A binder for this site on protein yippee-like At4g27745, from Andrographis paniculata, faced a mixed chemical problem. Hydrophobic side chains on strands and loops lay beside loop asparagines and carboxylates, so covering the nonpolar surface meant approaching polar groups that are costly to strip of water.

Target sequence: MDDMAEVSAALPKTRIYSCCNCKNLIAFHNQIIPGDFQGRHGSAFLFSHAMNIRLGRSRHRKLTTGEYILADIYCEDCNSLLGWKFLLAEDDSEKYKEGNFLLDTSKVAEVEDED

Starting design, a 94-residue minibinder: SEEEELEELEALIEEAEEKAAKGLKKEQLEKHEKFLKRQREVLKKLRAELKEYKAMGKTEEAEEARRNLRAAMKVLKKILKELIKEIEKELEEQ

Here is the predicted structure of the unmutated complex.
Amino acid sequence: MDDMAEVSAALPKTRIYSCCNCKNLIAFHNQIIPGDFQGRHGSAFLFSHAMNIRLGRSRHRKLTTGEYILADIYCEDCNSLLGWKFLLAEDDSEKYKEGNFLLDTSKVAEVEDED
Amino acid sequence: SEEEELEELEALIEEAEEKAAKGLKKEQLEKHEKFLKRQREVLKKLRAELKEYKAMGKTEEAEEARRNLRAAMKVLKKILKELIKEIEKELEEQ
Repeated sequence: MDDMAEVSAALPKTRIYSCCNCKNLIAFHNQIIPGDFQGRHGSAFLFSHAMNIRLGRSRHRKLTTGEYILADIYCEDCNSLLGWKFLLAEDDSEKYKEGNFLLDTSKVAEVEDED
Repeated sequence: SEEEELEELEALIEEAEEKAAKGLKKEQLEKHEKFLKRQREVLKKLRAELKEYKAMGKTEEAEEARRNLRAAMKVLKKILKELIKEIEKELEEQ
């Protein structure tokens, strides 16, 4: 198999994710932190930034990767629950998550670039 | 150009504001005005990030910021056109 074709197809592109309910802008694809993440309802992306969101109250949560302080992320316009923000990660290996936004792939959708 | 697209977006925001002010009930008007103010703030922040990276000579970061701004403008244009149609329907129902 020719690896050159795969490398060429991996050139970065900027795309936007929007709230599945109200379609408002939430996050840019190029701000995804790589990794396999799990959210409330399955697969999730970890983003370094998010827009048009409101944070809920902080709470302590034990996940399979360790213990965290989290705040739920709500869409500012429609109040859909989109995911959570990592406020504190107790495990040193998970500290890179702090300050970042975990958004469920069932709650945000990539906006298609028509034309 | 990016400046022409920004002017078009501002015109759409102004159109939405003007139509909503013509007769929507206070709660609906305030909802739309809050949403529109927030989108102006998002655009302002994205433009400031682009301007800052360009002034610092950070070419790669500036190109990324530019792509983000253009993507946001394209999506927001679609959202604003749909919002204007929504406002028109709300006015007809009142």

All structures and binding effects described here were computed, not measured.

On binder helix 2, F35 and R38 met the target's N24, E76 and D77, while V42 rested against target M51 and L46 against target F28. Binder helix 3 ran from E64 and N68, at target N30, to V75, against target I16, L25 and V111. Each trial was made on the best design so far, called the working design, and compared with it. All substitutions were in the binder.

Trial 1 made F35Q, and predicted affinity fell sharply. The phenylalanine had lain against target N24 and D77, whereas glutamine found no lasting partner. Binder E64 also lost its hydrogen bond to target N30. A flexible amide was probably a poor replacement for the ring's broad packing surface.

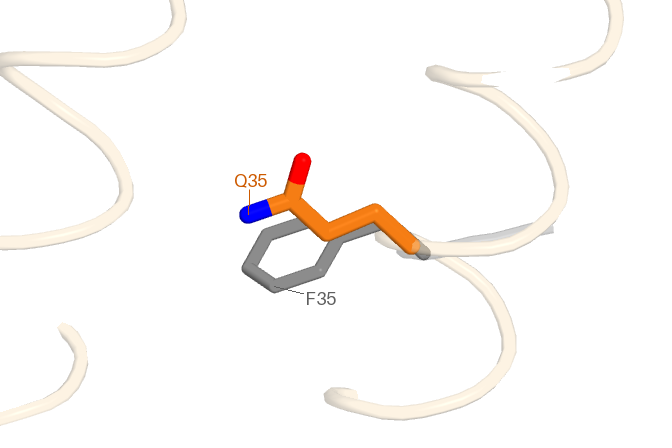
F35Q, with the old binder laid onto the new pose; close-ups show old side chains in gray, new ones in orange and target residues in blue, though none is near enough here. The close-ups each come from a single predicted structure, whose polar contacts are dashed; only those that persist from model to model count as bonds in the text.

In trial 2, E64Q/I79P was predicted to impair binding severely. Binder E64 had hydrogen-bonded to target N30, and I79 had grazed target K23, N24 and L25; the variant could not be placed reliably. Proline lacks a backbone NH and may have disrupted helix 3, but its effect was not separated from the loss of charge at 64.

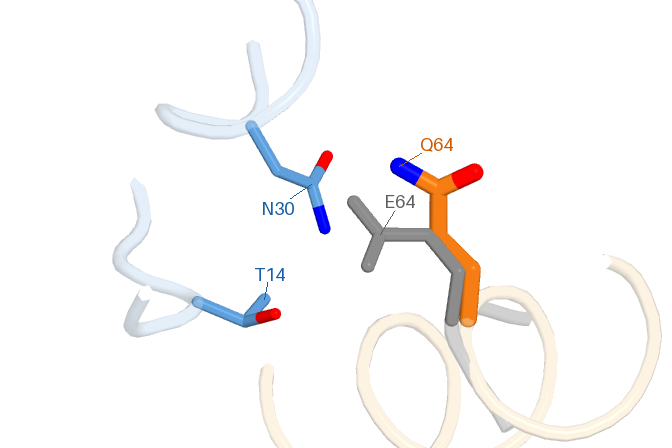
E64Q near target T14 and N30, with the variant laid onto the earlier design's pose.

N68I, in trial 3, was expected to reduce affinity greatly. The asparagine had both packed against target F28 and hydrogen-bonded to target N30, and without it no convincing complex emerged. Isoleucine offers packing surface but no side-chain hydrogen bond, which suggested that the amide mattered at this boundary between nonpolar and polar surface.

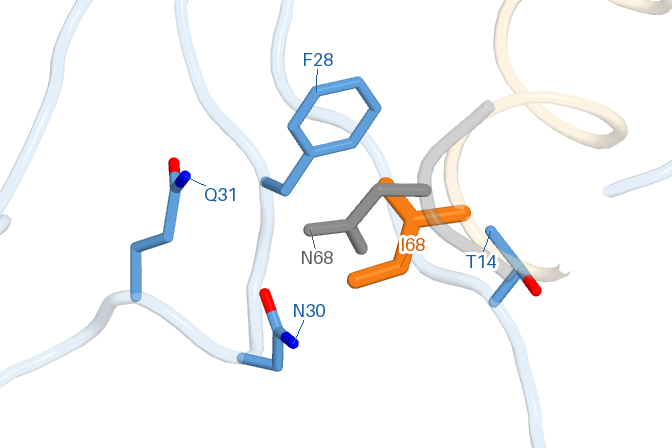
N68I among target T14, F28, N30 and Q31.

Predicted affinity dropped steeply with E30S/A71F in trial 4. Binder E30 had no regular partner on the target, while A71 sat against target T14 and I16. The variant's binding mode was uncertain. A rigid ring may have fitted poorly there, though serine could also have weakened helix 2.

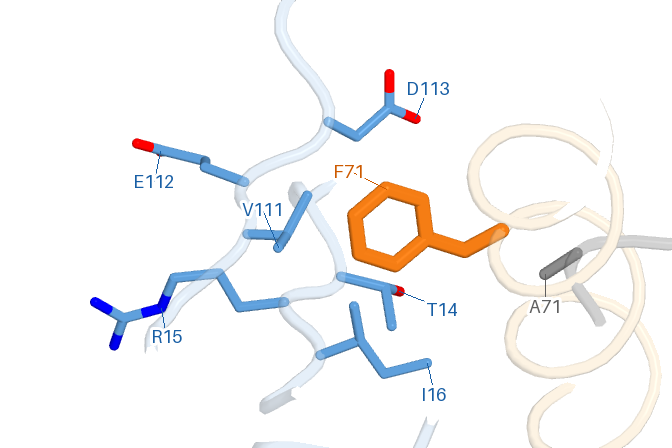
A71F with target T14, R15, I16, V111, E112 and D113.

Trial 5 combined F35K/I79T and was predicted to impair binding strongly. The ring against target N24 and D77 became a cation, and the isoleucine skimming target L25 became smaller and more polar. No dependable pose remained, so any attraction between lysine and target D77 apparently did not offset the losses.

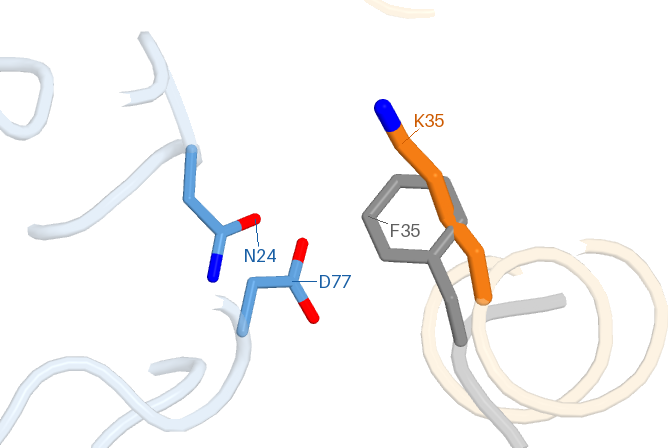
F35K beside target N24 and D77.

With R38K/Q39H in trial 6, predicted affinity fell far below that of the working design. Binder R38 had formed salt bridges with target E76 and D77, and Q39 had brushed target N24, N52 and D77. The variant had no well-defined placement despite keeping a positive charge. Arginine's broad guanidinium may have been needed to span the carboxylates, or histidine may have suited the neighbouring amides poorly.

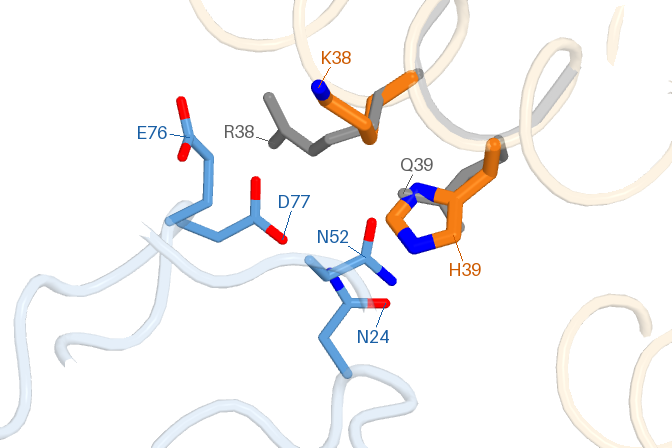
R38K/Q39H with target N24, N52, E76 and D77, the variant laid onto the earlier design's pose.

Trial 7, N68R/A71Q, was expected to reduce affinity markedly. It replaced the amide bonded to target N30 and the methyl against target T14 and I16 with longer polar groups, and the complex could no longer be modelled with confidence. Crowding, or burial of polar atoms beside target I16 and F28, was a plausible cause.

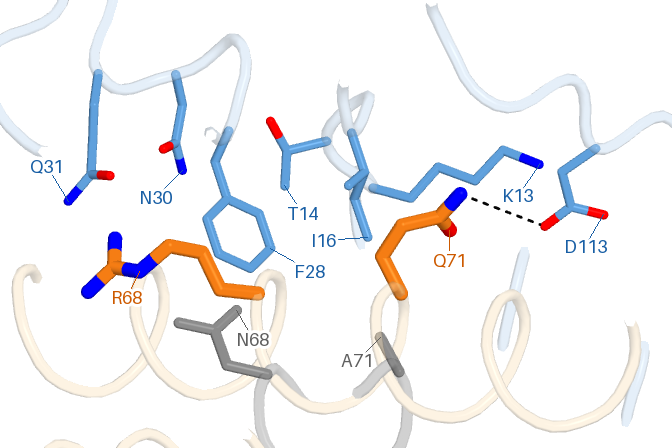
N68R/A71Q with target K13, T14, I16, F28, N30, Q31 and D113.

Q39L/R67N followed in trial 8, with a large fall in predicted affinity. Both original residues had made only glancing contacts, Q39 with target N24, N52 and D77, and R67 with target T14. These hardly explained why the variant lacked a reliable pose, although leucine would have offered no hydrogen bonds in a polar neighbourhood.

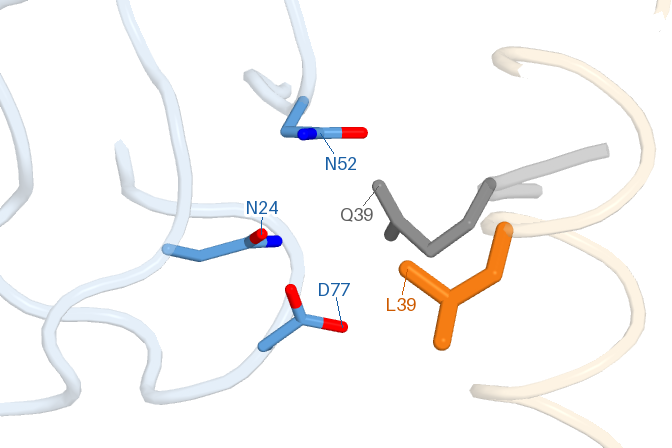
Q39L near target N24, N52 and D77, with the variant laid onto the earlier design's pose.

Trial 9 reversed a charge with E64R and was predicted to impair binding badly. Glutamate had leaned on target N30 and accepted a hydrogen bond from it; with arginine, the binder's position was unresolved. The longer, positive donor seemed ill suited to this end of the interface.

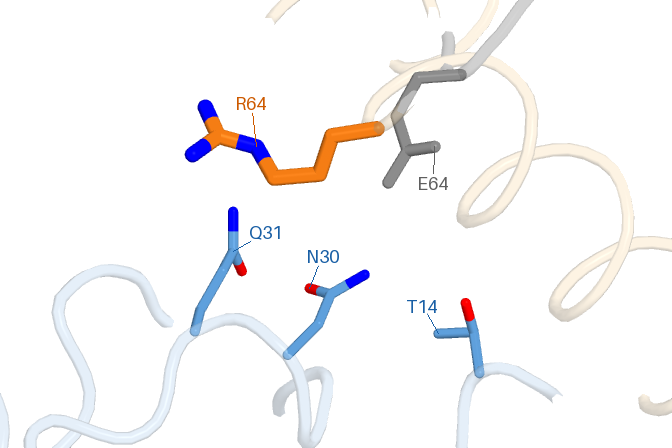
E64R with target T14, N30 and Q31.

Trial 10 made K25S/V42T, and predicted affinity rose. Binder position 25, in a loop, had no steady contact before or after. At 42, exchanging a methyl for a hydroxyl replaced packing against target M51 with a hydrogen bond to target N52. Binder K34 now lay against target D77 and bonded to its backbone, and R38 gained packing with target N24.

Meanwhile binder F35 left target N24 and D77, and E64 lost its bond to target N30, so those particular contacts were not indispensable. Threonine seemed the likelier source of the gain, but it was not tested alone. Both substitutions entered the working design.

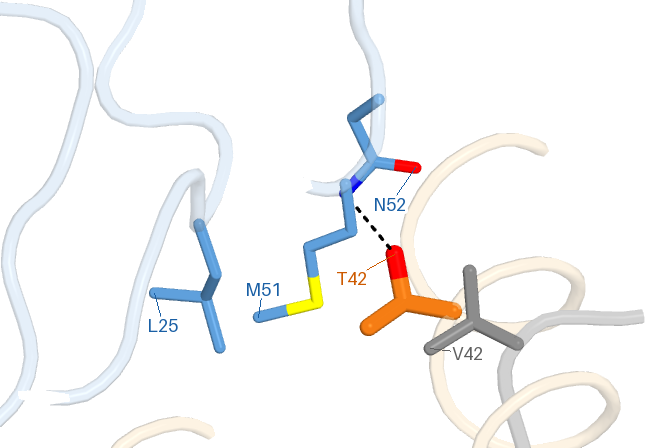
V42T with target L25, M51 and N52.

R67L, in trial 11, left predicted affinity essentially unchanged. The faint contact with target T14 disappeared, binder F35 picked up target K23, and binder K74 lost a salt bridge to target D115. The arginine appeared to contribute little, but leucine offered no advantage and was not kept.

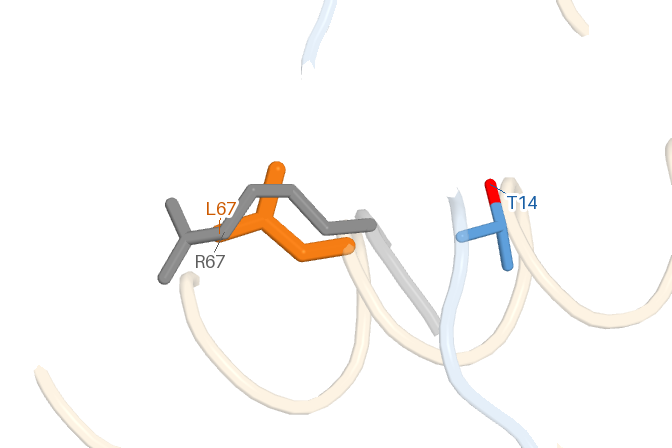
R67L near target T14.

In trial 12, L46F/E64L was expected to reduce affinity substantially. Binder L46 had packed against target F28, but the larger phenylalanine held no target contact. Leucine at 64 still touched target N30, though it could form no side-chain hydrogen bond. Binder R38 lost target N24, and V75 replaced L76 against target L25, suggesting a shifted fit that either substitution could have caused.

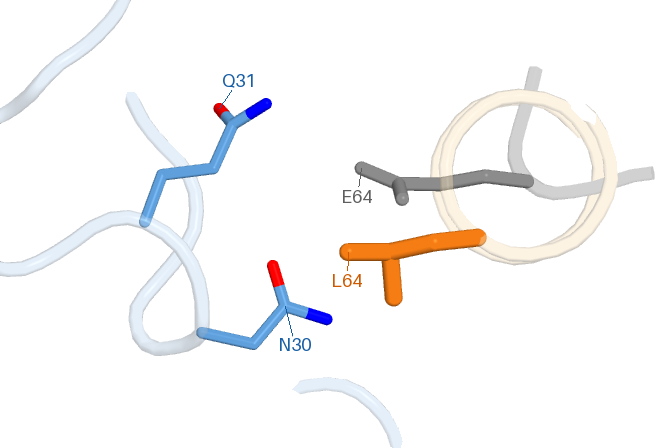
E64L beside target N30 and Q31.

Predicted affinity fell heavily with R67S/A72K in trial 13, and no trustworthy pose was found. Binder A72 had sat directly against target F28, where a long, charged lysine would be hard to accommodate. Because position 67 had tolerated leucine, suspicion fell mainly on A72K, although serine at 67 was not tested separately.

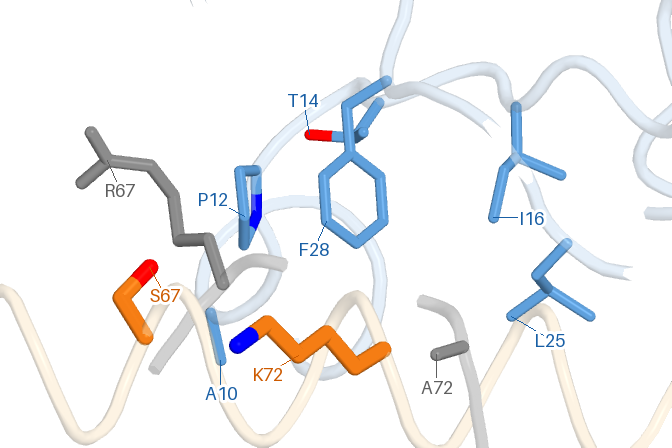
R67S/A72K with target A10, P12, T14, I16, L25 and F28.

Trial 14 shortened an acidic side chain on helix 2 with E49D, which was predicted to improve binding. Neither glutamate nor aspartate engaged the target consistently, so the contacts did not explain the gain. D49 was carried forward alongside S25 and T42.

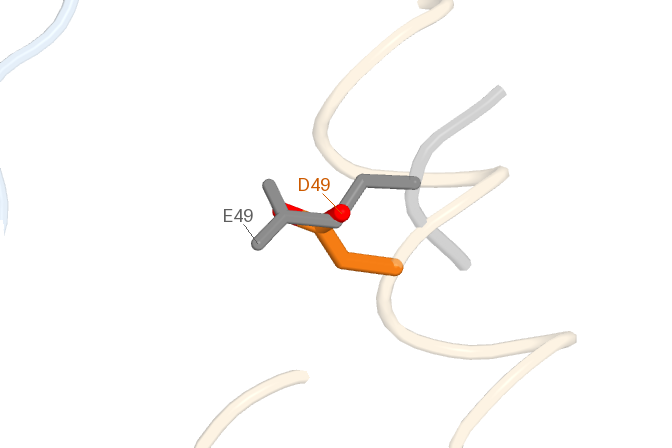
E49D, with no target residue close enough to be drawn.

T42L/A72V, in trial 15, was predicted to impair binding greatly. Leucine gave up the hydrogen bond to target N52 for packing against target M51. Valine kept target F28 and reached target L25, but binder V75 lost target I16 and binder L76 lost target L25. The added bulk may have made local contacts at the expense of packing farther along helix 3.

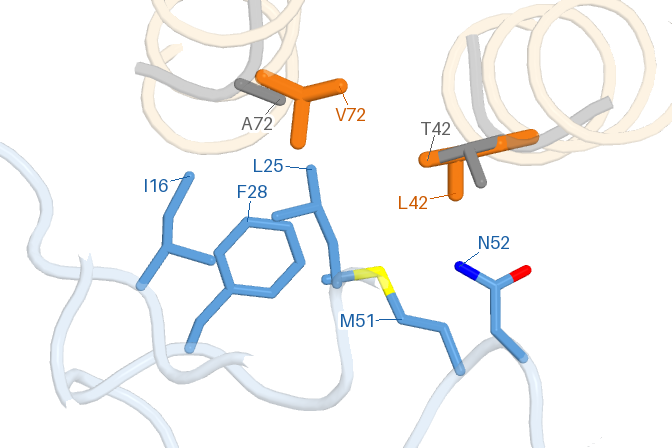
T42L/A72V with target I16, L25, F28, M51 and N52.

Trial 16 made T42N, and predicted affinity fell. Asparagine hydrogen-bonded to target N24 as well as N52, binder K45 and L46 reached target M51, and K45 also bonded to target N52. However, binder K34 let go of target D77, and R38 lost its packing against target N52. The extra hydrogen bonds apparently did not compensate for a changed seating of helix 2.

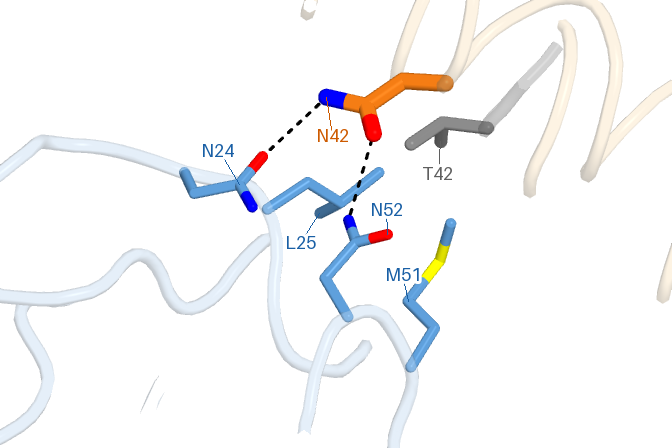
T42N with target N24, L25, M51 and N52.

In trial 17, S25K/T42V restored the starting residues at those positions and was expected to reduce affinity. Valine returned to target M51 and the bond to target N52 vanished. Binder F35 regained target D77 and V75 regained target L25, but K34 lost target D77 and R38 lost target N52. With trial 16, this suggested that threonine's short, branched, polar side chain helped position the helix, though position 25 had again changed with it. The working design kept S25 and T42.

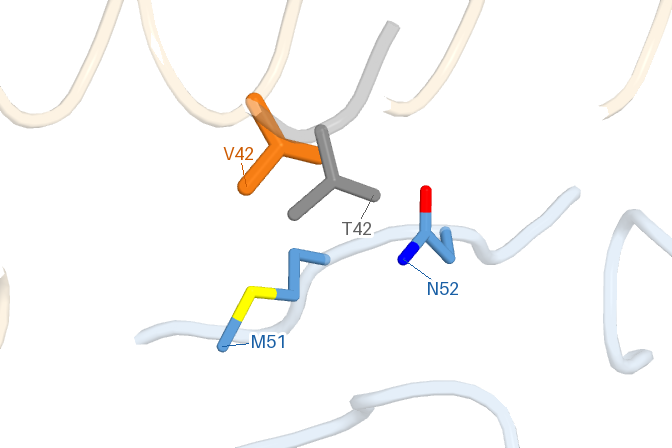
T42V beside target M51 and N52.

K45L/A71I, in trial 18, was expected to enhance affinity. Binder K45 had no lasting target contact, and leucine only brushed target M51. At 71, alanine had met target T14 and I16, whereas isoleucine lay against target R15, I16 and F28. Fuller coverage of this hydrophobic patch was the likelier explanation, but neither substitution was isolated. Both joined the working design.

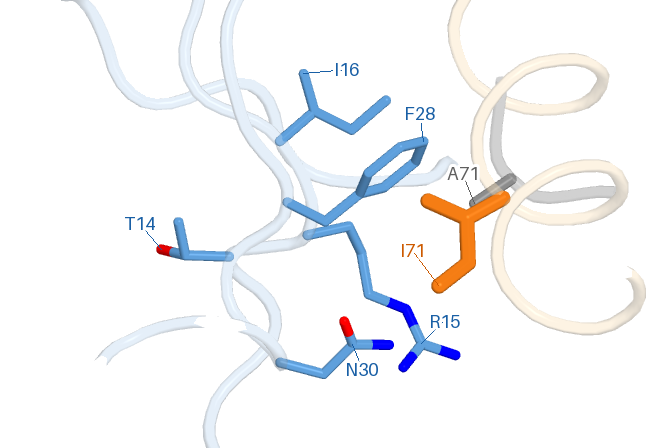
A71I with target T14, R15, I16, F28 and N30.

Trial 19 introduced Q39E/L45F, and predicted affinity fell sharply. By then binder Q39 was hydrogen-bonded to target N24, with L45 at the edge of target M51. The variant could not be positioned with confidence. Glutamate removed a donor and brought negative charge near target D77, while phenylalanine may have been too bulky; either could have been responsible. Neither was kept.

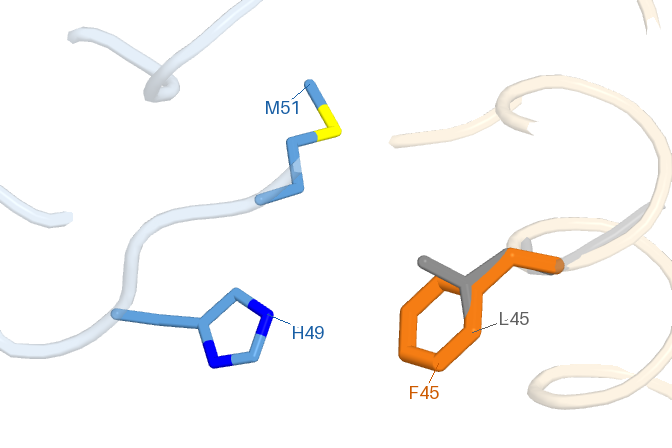
L45F near target H49 and M51, with the variant laid onto the earlier design's pose.

The best design overall came from trial 18 and carried K25S/V42T/K45L/E49D/A71I. Its predicted affinity was far above that of the starting design, and its interface was modelled with confidence.

Final sequence: SEEEELEELEALIEEAEEKAAKGLSKEQLEKHEKFLKRQRETLKLLRADLKEYKAMGKTEEAEEARRNLRIAMKVLKKILKELIKEIEKELEEQ

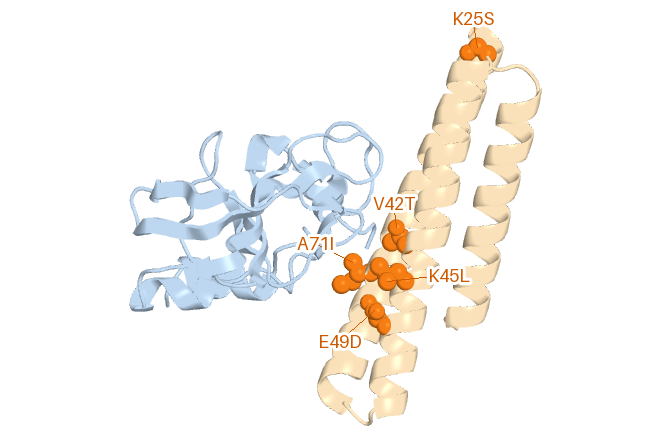
The final complex, with the target in pale blue, the binder in pale orange and side chains that differ from the start as orange spheres.

Along binder helix 2, the predictions favored polar groups matched to the target's loops: K34 at the backbone of target D77, R38 bridging target E76 and D77, Q39 bonded to target N24 and T42 bonded to target N52. Aromatic F35, which ended against target K23, was preferred to glutamine. Over the hydrophobic patch they favored aliphatic side chains of fitted size, with binder L46, I71 and a small A72 around target F28, V75 against target I16 and V111, and L76 against target L25. At the margins, binder N68 and E64 hydrogen-bonded to target N30 and Q31 respectively, and K74 and K78 lay along target D113 and E114. Binder D49 was favored without an evident contact, and position 67 tolerated leucine.

Single substitutions in the binder argued against glutamine at 35, asparagine at 42, arginine at 64 and isoleucine at 68. Less certainly, because the changes came in pairs, the predictions disfavored replacing R38 or Q39, a purely nonpolar residue at 42, phenylalanine at 45, 46 or 71, glutamine at 71, enlarging A72, and proline within helix 3.